# Designing a minibinder against CutA

The target is the divalent-cation tolerance protein CutA from Novosphingobium sp. PC22D.

Target sequence: MIWAPFPDIDSASRAVTWMLEHELAACGNIVSGVRSLFVWKGQTQSADEVVAVLKTNGDLLAAAVDRLAELHPYEDPAVVGWRCDAAAPATRAWLAALGT

Starting binder: DKEGDKLFMAVILLDASNKENAAILSDALTDYRDALNRQYGEGSFRLEIEEKDGELTITIYRV

Predicted starting complex, target first:
Amino acid sequence: MIWAPFPDIDSASRAVTWMLEHELAACGNIVSGVRSLFVWKGQTQSADEVVAVLKTNGDLLAAAVDRLAELHPYEDPAVVGWRCDAAAPATRAWLAALGT
Amino acid sequence: DKEGDKLFMAVILLDASNKENAAILSDALTDYRDALNRQYGEGSFRLEIEEKDGELTITIYRV
């Protein structure tokens, strides 16, 4: 699973499309109308963002995060990825087929 | 039950009536909270989901 905030839907769409075309992700959902809150240097900050949620397999996870961070319009993007411990059998098969 | 936990992150979907986007965000952040707990120790992070005034707020706290 990869979580990546973007400043707008156009930048999110370009990045997700690139990731799908290069088979670094099996799917990507783009969610607009999101406000993110986070703590920076002891102060709560907020940003209006578009969030991309991408699914990939564990073998591709590190490369997918690195490439998505390189594509990102921000200098230090908050791109995070994690391994899912469980997925439905069809979902596991679908993700395992990625890049084949 | 513990309301004194530290804010780690929060995400607000501004239109909670969009049930597809609500599910995408809630499922992803639930998986993220579970992954954080596996990495930093079980019970380290708590997730809260609240719908209010047409908005959906998903919050992860550090315990």
């Amino acid at each position: 699973m990869i979580w990546a905030p973007f400043p707008d839907i156009d930048s999110a769409s370009r990045a997700v499309t690139w990731m799908l075309e290069h088979e670094l992700a099996a799917c990507g959902n783009i969610v607009s109308g999101v406000r993110s809150l986070f703590v920076w240097k002891g102060q709560t900050q907020s940003a209006d963002e578009v969030v991309a949620v991408l699914k990939t397999n564990g073998d591709l996870l590190a490369a997918a995060v690195d490439r998505l961070a390189e594509l990102h319009p921000y200098e230090d993007p908050a791109v995070v990825g994690w391994r899912c411990d469980a997925a439905a059998p069809a979902t596991r098969a679908w993700l395992a087929a990625l890049g084949t | 039950d513990k309301e004194g936990d530290k804010l780690f992150m929060a995400v607000i979907l501004l239109d909670a009536s969009n049930k597809e986007n609500a599910a995408i965000l809630s499922d992803a952040l639930t998986d993220y909270r579970d992954a954080l707990n596996r990495q930093y120790g079980e019970g380290s992070f708590r997730l809260e989901i609240e719908e209010k005034d047409g908005e959906l707020t998903i919050t992860i706290y550090r315990v």

Every structure and binding outcome here is predicted by computation rather than measured.

## 1. What does Y32W do in the binder's helix?

Predicted binding is unchanged. The binder's tyrosine touches only target W82, while the larger tryptophan also reaches W3 and V80. The wider contact brings no clear gain, so the starting design remains the running best.

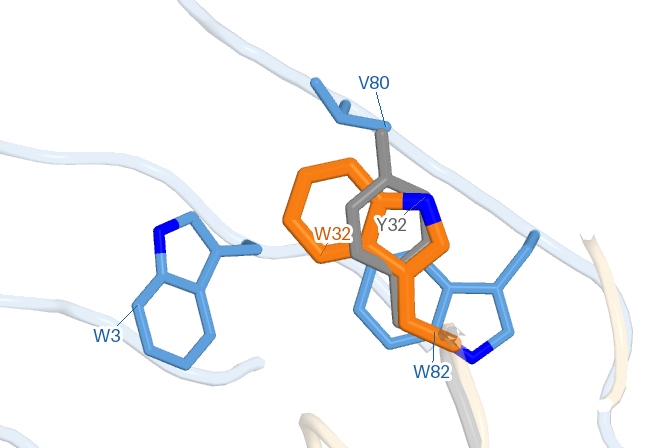
Y32W beside target W3, V80 and W82, with the old side chain gray, the new one orange and target residues blue. These views use one predicted model apiece and draw its polar contacts as dashes; the description keeps to bonds found in a majority of the models.

## 2. How does A10K fare in the binder's strand?

The swap leaves predicted binding about the same, and is not kept. Lysine, like alanine, rests against target L37 and forms a backbone hydrogen bond with it. That bond needs no particular side chain, which may explain the tolerance.

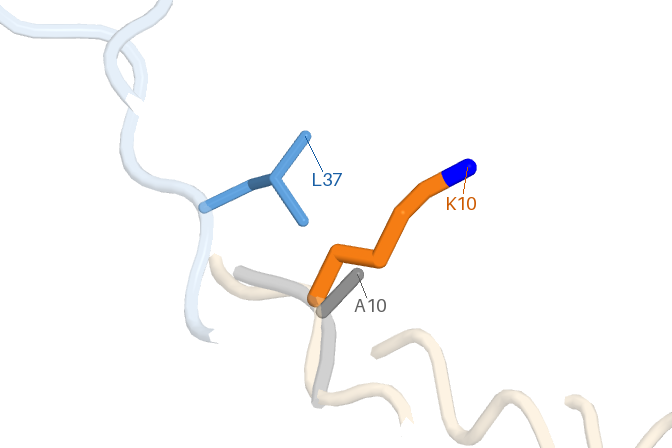
A10K beside target L37.

## 3. What happens when D1G joins Y32W?

Predicted binding improves, and this mutant becomes the running best. Binder W32 again spans target W3, V80 and W82, while position 1, in a loop, has no lasting target contact as either residue. Since Y32W alone made no difference, the contacts don't explain the gain.

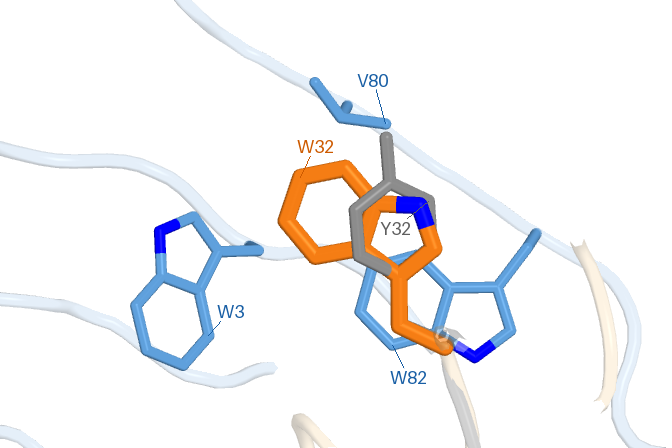
Y32W with target W3, V80 and W82.

## 4. What comes of shortening a strand residue with I12V?

Predicted binding holds steady, and the running best stays. Valine keeps the backbone hydrogen bond to target R35 but gives up isoleucine's packing against R35 and L37. Binder V11 meanwhile picks up target V34, perhaps offsetting the loss.

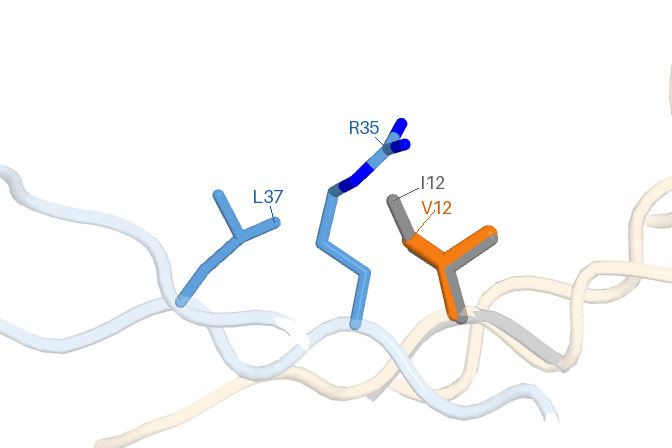
I12V near target R35 and L37.

## 5. How does A28L affect the helix?

It reduces predicted binding and is dropped. Alanine sits against target W3 and V53, and leucine adds M1 and W82. However, binder I24 loses target V31 and V53, suggesting that the extra bulk nudges the helix out of its seat.

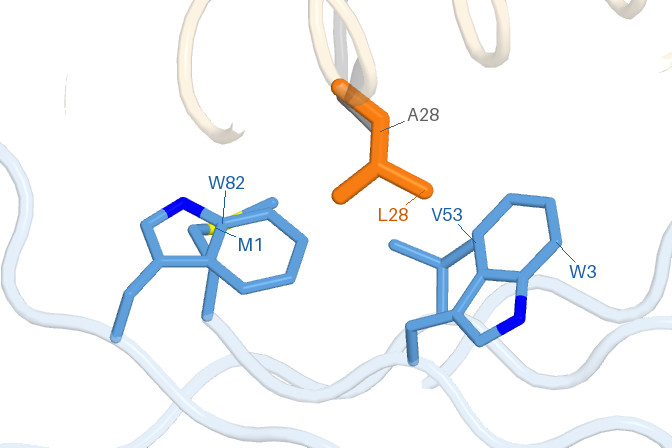
A28L among target M1, W3, V53 and W82.

## 6. What does an aromatic ring do in L25Y?

Predicted binding falls sharply, so leucine stays. In the running best, this helix residue nestles against target W3 and V31. The mutant cannot be placed reliably on the target, possibly because tyrosine is too bulky and polar for that greasy spot.

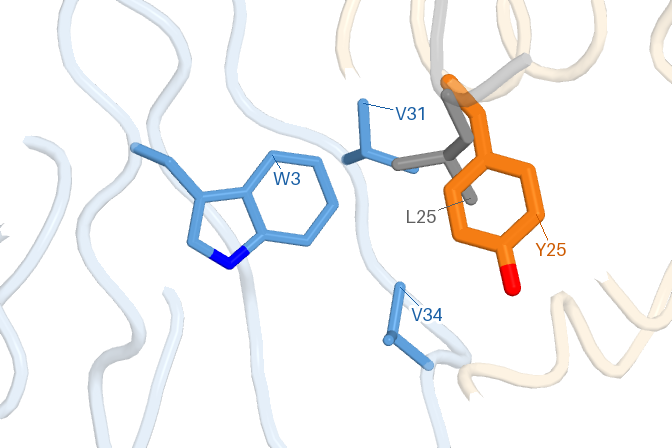
L25Y with target W3, V31 and V34.

## 7. How do I12E and W32M work together?

The pair reduces predicted binding and is set aside. Binder E12 keeps its backbone bond and forms a salt bridge with target R35, but loses isoleucine's packing on R35 and L37. Binder M32 retains target W3 and W82 while missing V80. Either swap could be responsible.

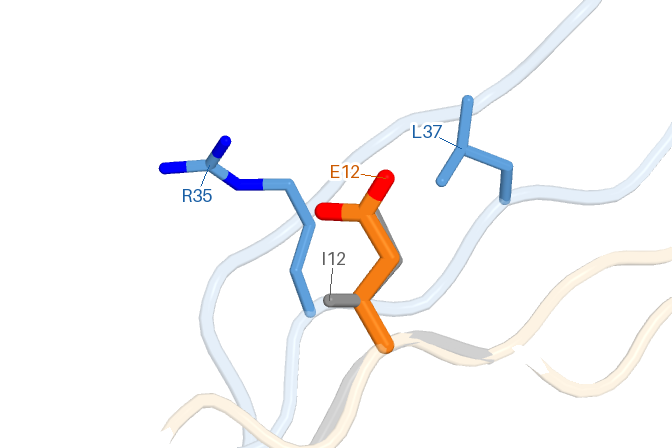
I12E beside target R35 and L37.

## 8. What about I12L with A35R?

Predicted binding is reduced, and neither swap is kept. Binder L12 holds on to target R35 but loses L37. The new arginine in the helix still touches target W82 and gains a salt bridge to D85, while binder R38 loses its hydrogen bond to the target's R83 backbone. The two binder arginines may compete, though neither swap is tested alone.

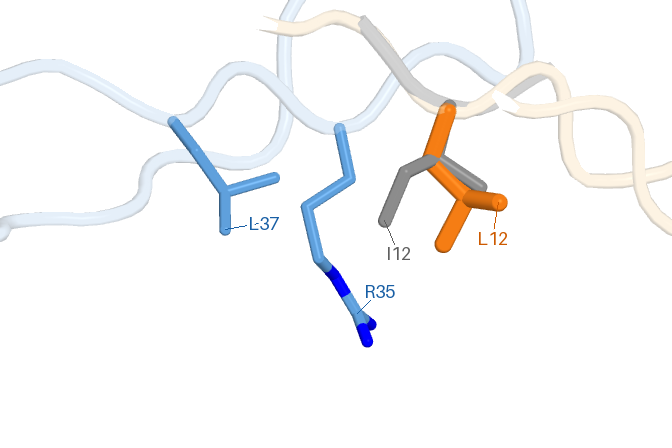
I12L beside target R35 and L37.

## 9. What does L7Y change in the strand?

This mutant shows reduced predicted binding and is discarded. The binder's leucine leans on target V39, whereas tyrosine finds no stable partner. Losing that small hydrophobic contact is a plausible cause.

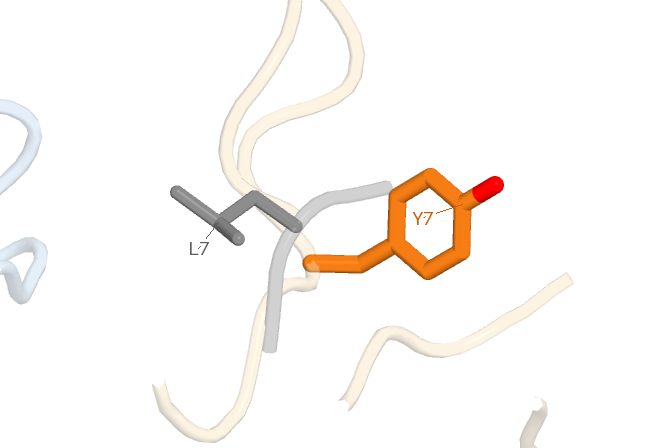
L7Y, with the old binder overlaid on the new pose and no target residue near enough to draw.

## 10. How does the binder respond to A10V and A28K?

Predicted binding drops steeply, and the running best stands. The two alanines contact target L37 and the W3/V53 patch respectively, but the mutant has no trustworthy placement. A long, charged lysine seems ill suited to that patch, although the valine may also contribute.

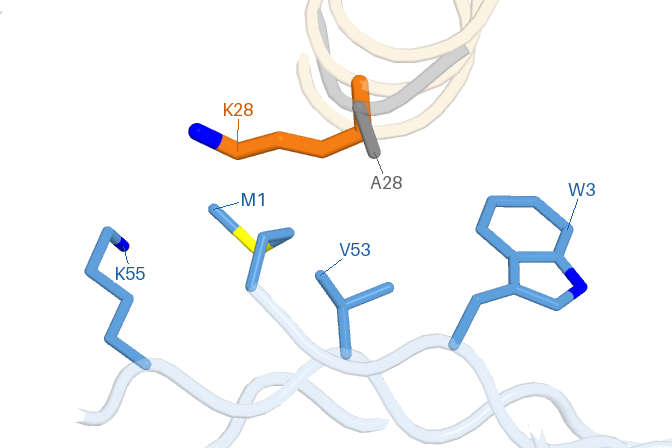
A28K with target M1, W3, V53 and K55.

## 11. What follows from L13M and L25A?

A large reduction in predicted binding rules this pair out. Binder L13 only grazes the target, whereas M13 bonds to the backbone of target R35 and touches L37. Binder V11 takes over A10's backbone bond to L37, so the strand appears to slip by one residue. In the helix, A25 keeps target W3 but loses V31. The two effects cannot be separated.

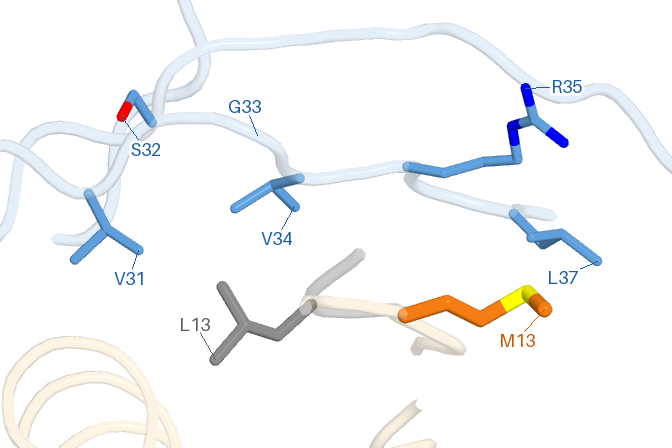
L13M alongside target V31, S32, G33, V34, R35 and L37.

## 12. Where do V11I and L14M lead?

Predicted binding is essentially unchanged, so neither carries forward. Binder I11 adds target V34 and S36 to valine's contact with W3. In the following loop, M14 keeps the backbone bond to target G33 and trades R35 for V34. These similar hydrophobic side chains seem to serve equally well.

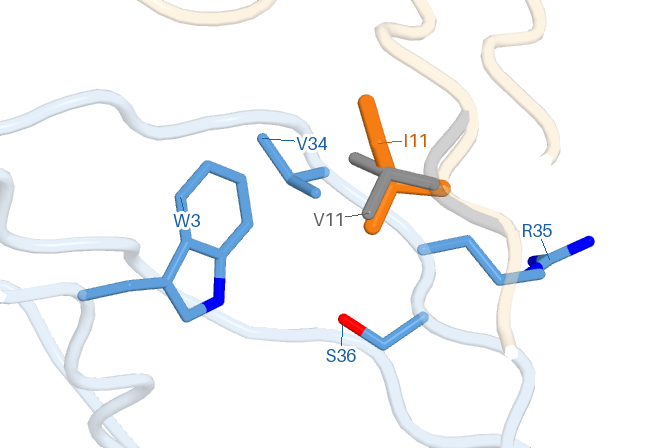
V11I with target W3, V34, R35 and S36.

## 13. What is the effect of L25H with R38Y?

Predicted binding is greatly reduced, and both swaps are dropped. No dependable bound structure emerges. Histidine puts a polar ring where leucine meets target W3 and V31, and tyrosine lacks the charge that pairs binder R38 with target D85. Either could be costly.

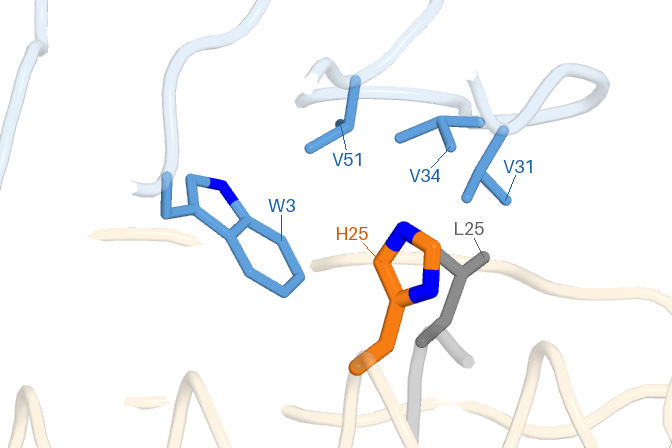
L25H near target W3, V31, V34 and V51.

## 14. How do A10F and A28I fare?

They cut predicted binding heavily and are not kept. Bulky side chains replace the alanines facing target L37 and W3/V53, and the binder's position becomes uncertain. Crowding at binder position 28 would fit the A28L result, but phenylalanine's share is unknown.

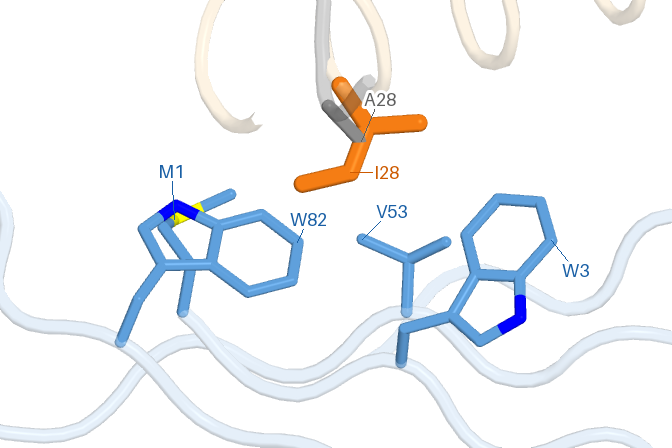
A28I among target M1, W3, V53 and W82.

## 15. What does D31S do in the helix?

Predicted binding is improved, making this the running best. The binder's aspartate hydrogen bonds to target W82, and serine keeps such a bond while also packing against that residue. A small, neutral side chain probably sits more comfortably beside the aromatic ring.

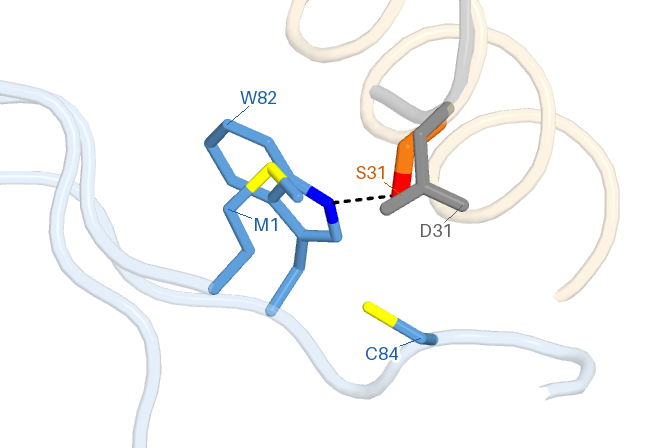
D31S with target M1, W82 and C84.

## 16. What happens when A10K is paired with L29A?

Predicted binding improves, and both swaps enter the running best. Binder K10 preserves alanine's contacts with target L37, while A29 only brushes the W3 that leucine lay against. Binder V11 gains target S36 and L25 gains V51, though I12 stops packing against R35. A smaller residue 29 may let the interface settle, but L29A is never tested alone, and A10K was neutral only in an earlier design.

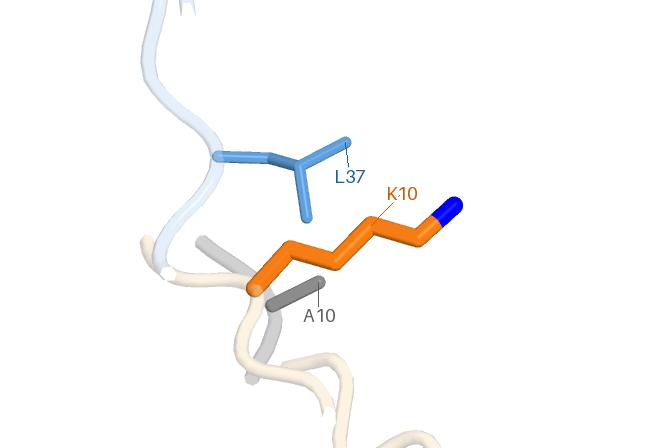
A10K next to target L37.

## What does CutA want from a binder?

The best design overall carries D1G, A10K, L29A, D31S and Y32W, and its predicted binding is greatly improved over the start, with a confidently modelled interface.

Final binder: GKEGDKLFMKVILLDASNKENAAILSDAATSWRDALNRQYGEGSFRLEIEEKDGELTITIYRV

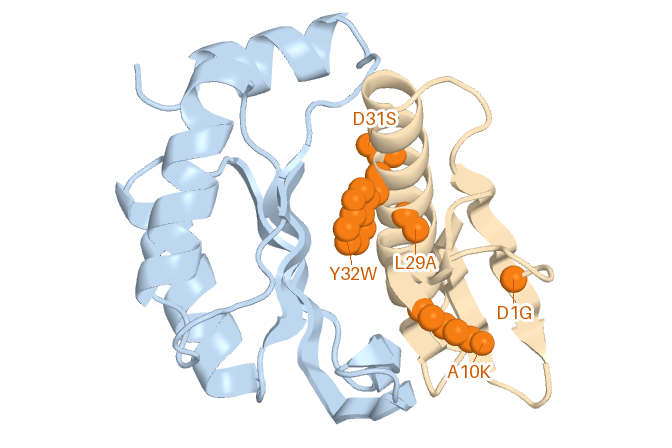
The whole final complex, with the target pale blue, the binder pale orange and side chains that differ from the start as orange spheres.

The predictions favor a strand paired with the target's backbone, through binder positions 10, 12 and 14 to target L37, R35 and G33. Alanine or lysine suits position 10, isoleucine or valine suits 11 and 12, and leucine is preferred to tyrosine at 7.

They also favor a helix fitted closely over target W3, V31, V53 and W82. That means hydrophobic I24 and L25, a tiny alanine at 28, a small hydrogen-bonding serine at 31 and an aromatic ring at 32. Alanine is enough at 29, and binder R38 supplies a positive partner for target D85.

The changes to avoid are enlarging binder residue 28 and replacing L25, since every mutant doing either has reduced predicted binding, though most carry a second swap. Extra contacts or salt bridges are no guarantee of a predicted gain, particularly when existing packing or strand pairing is disturbed.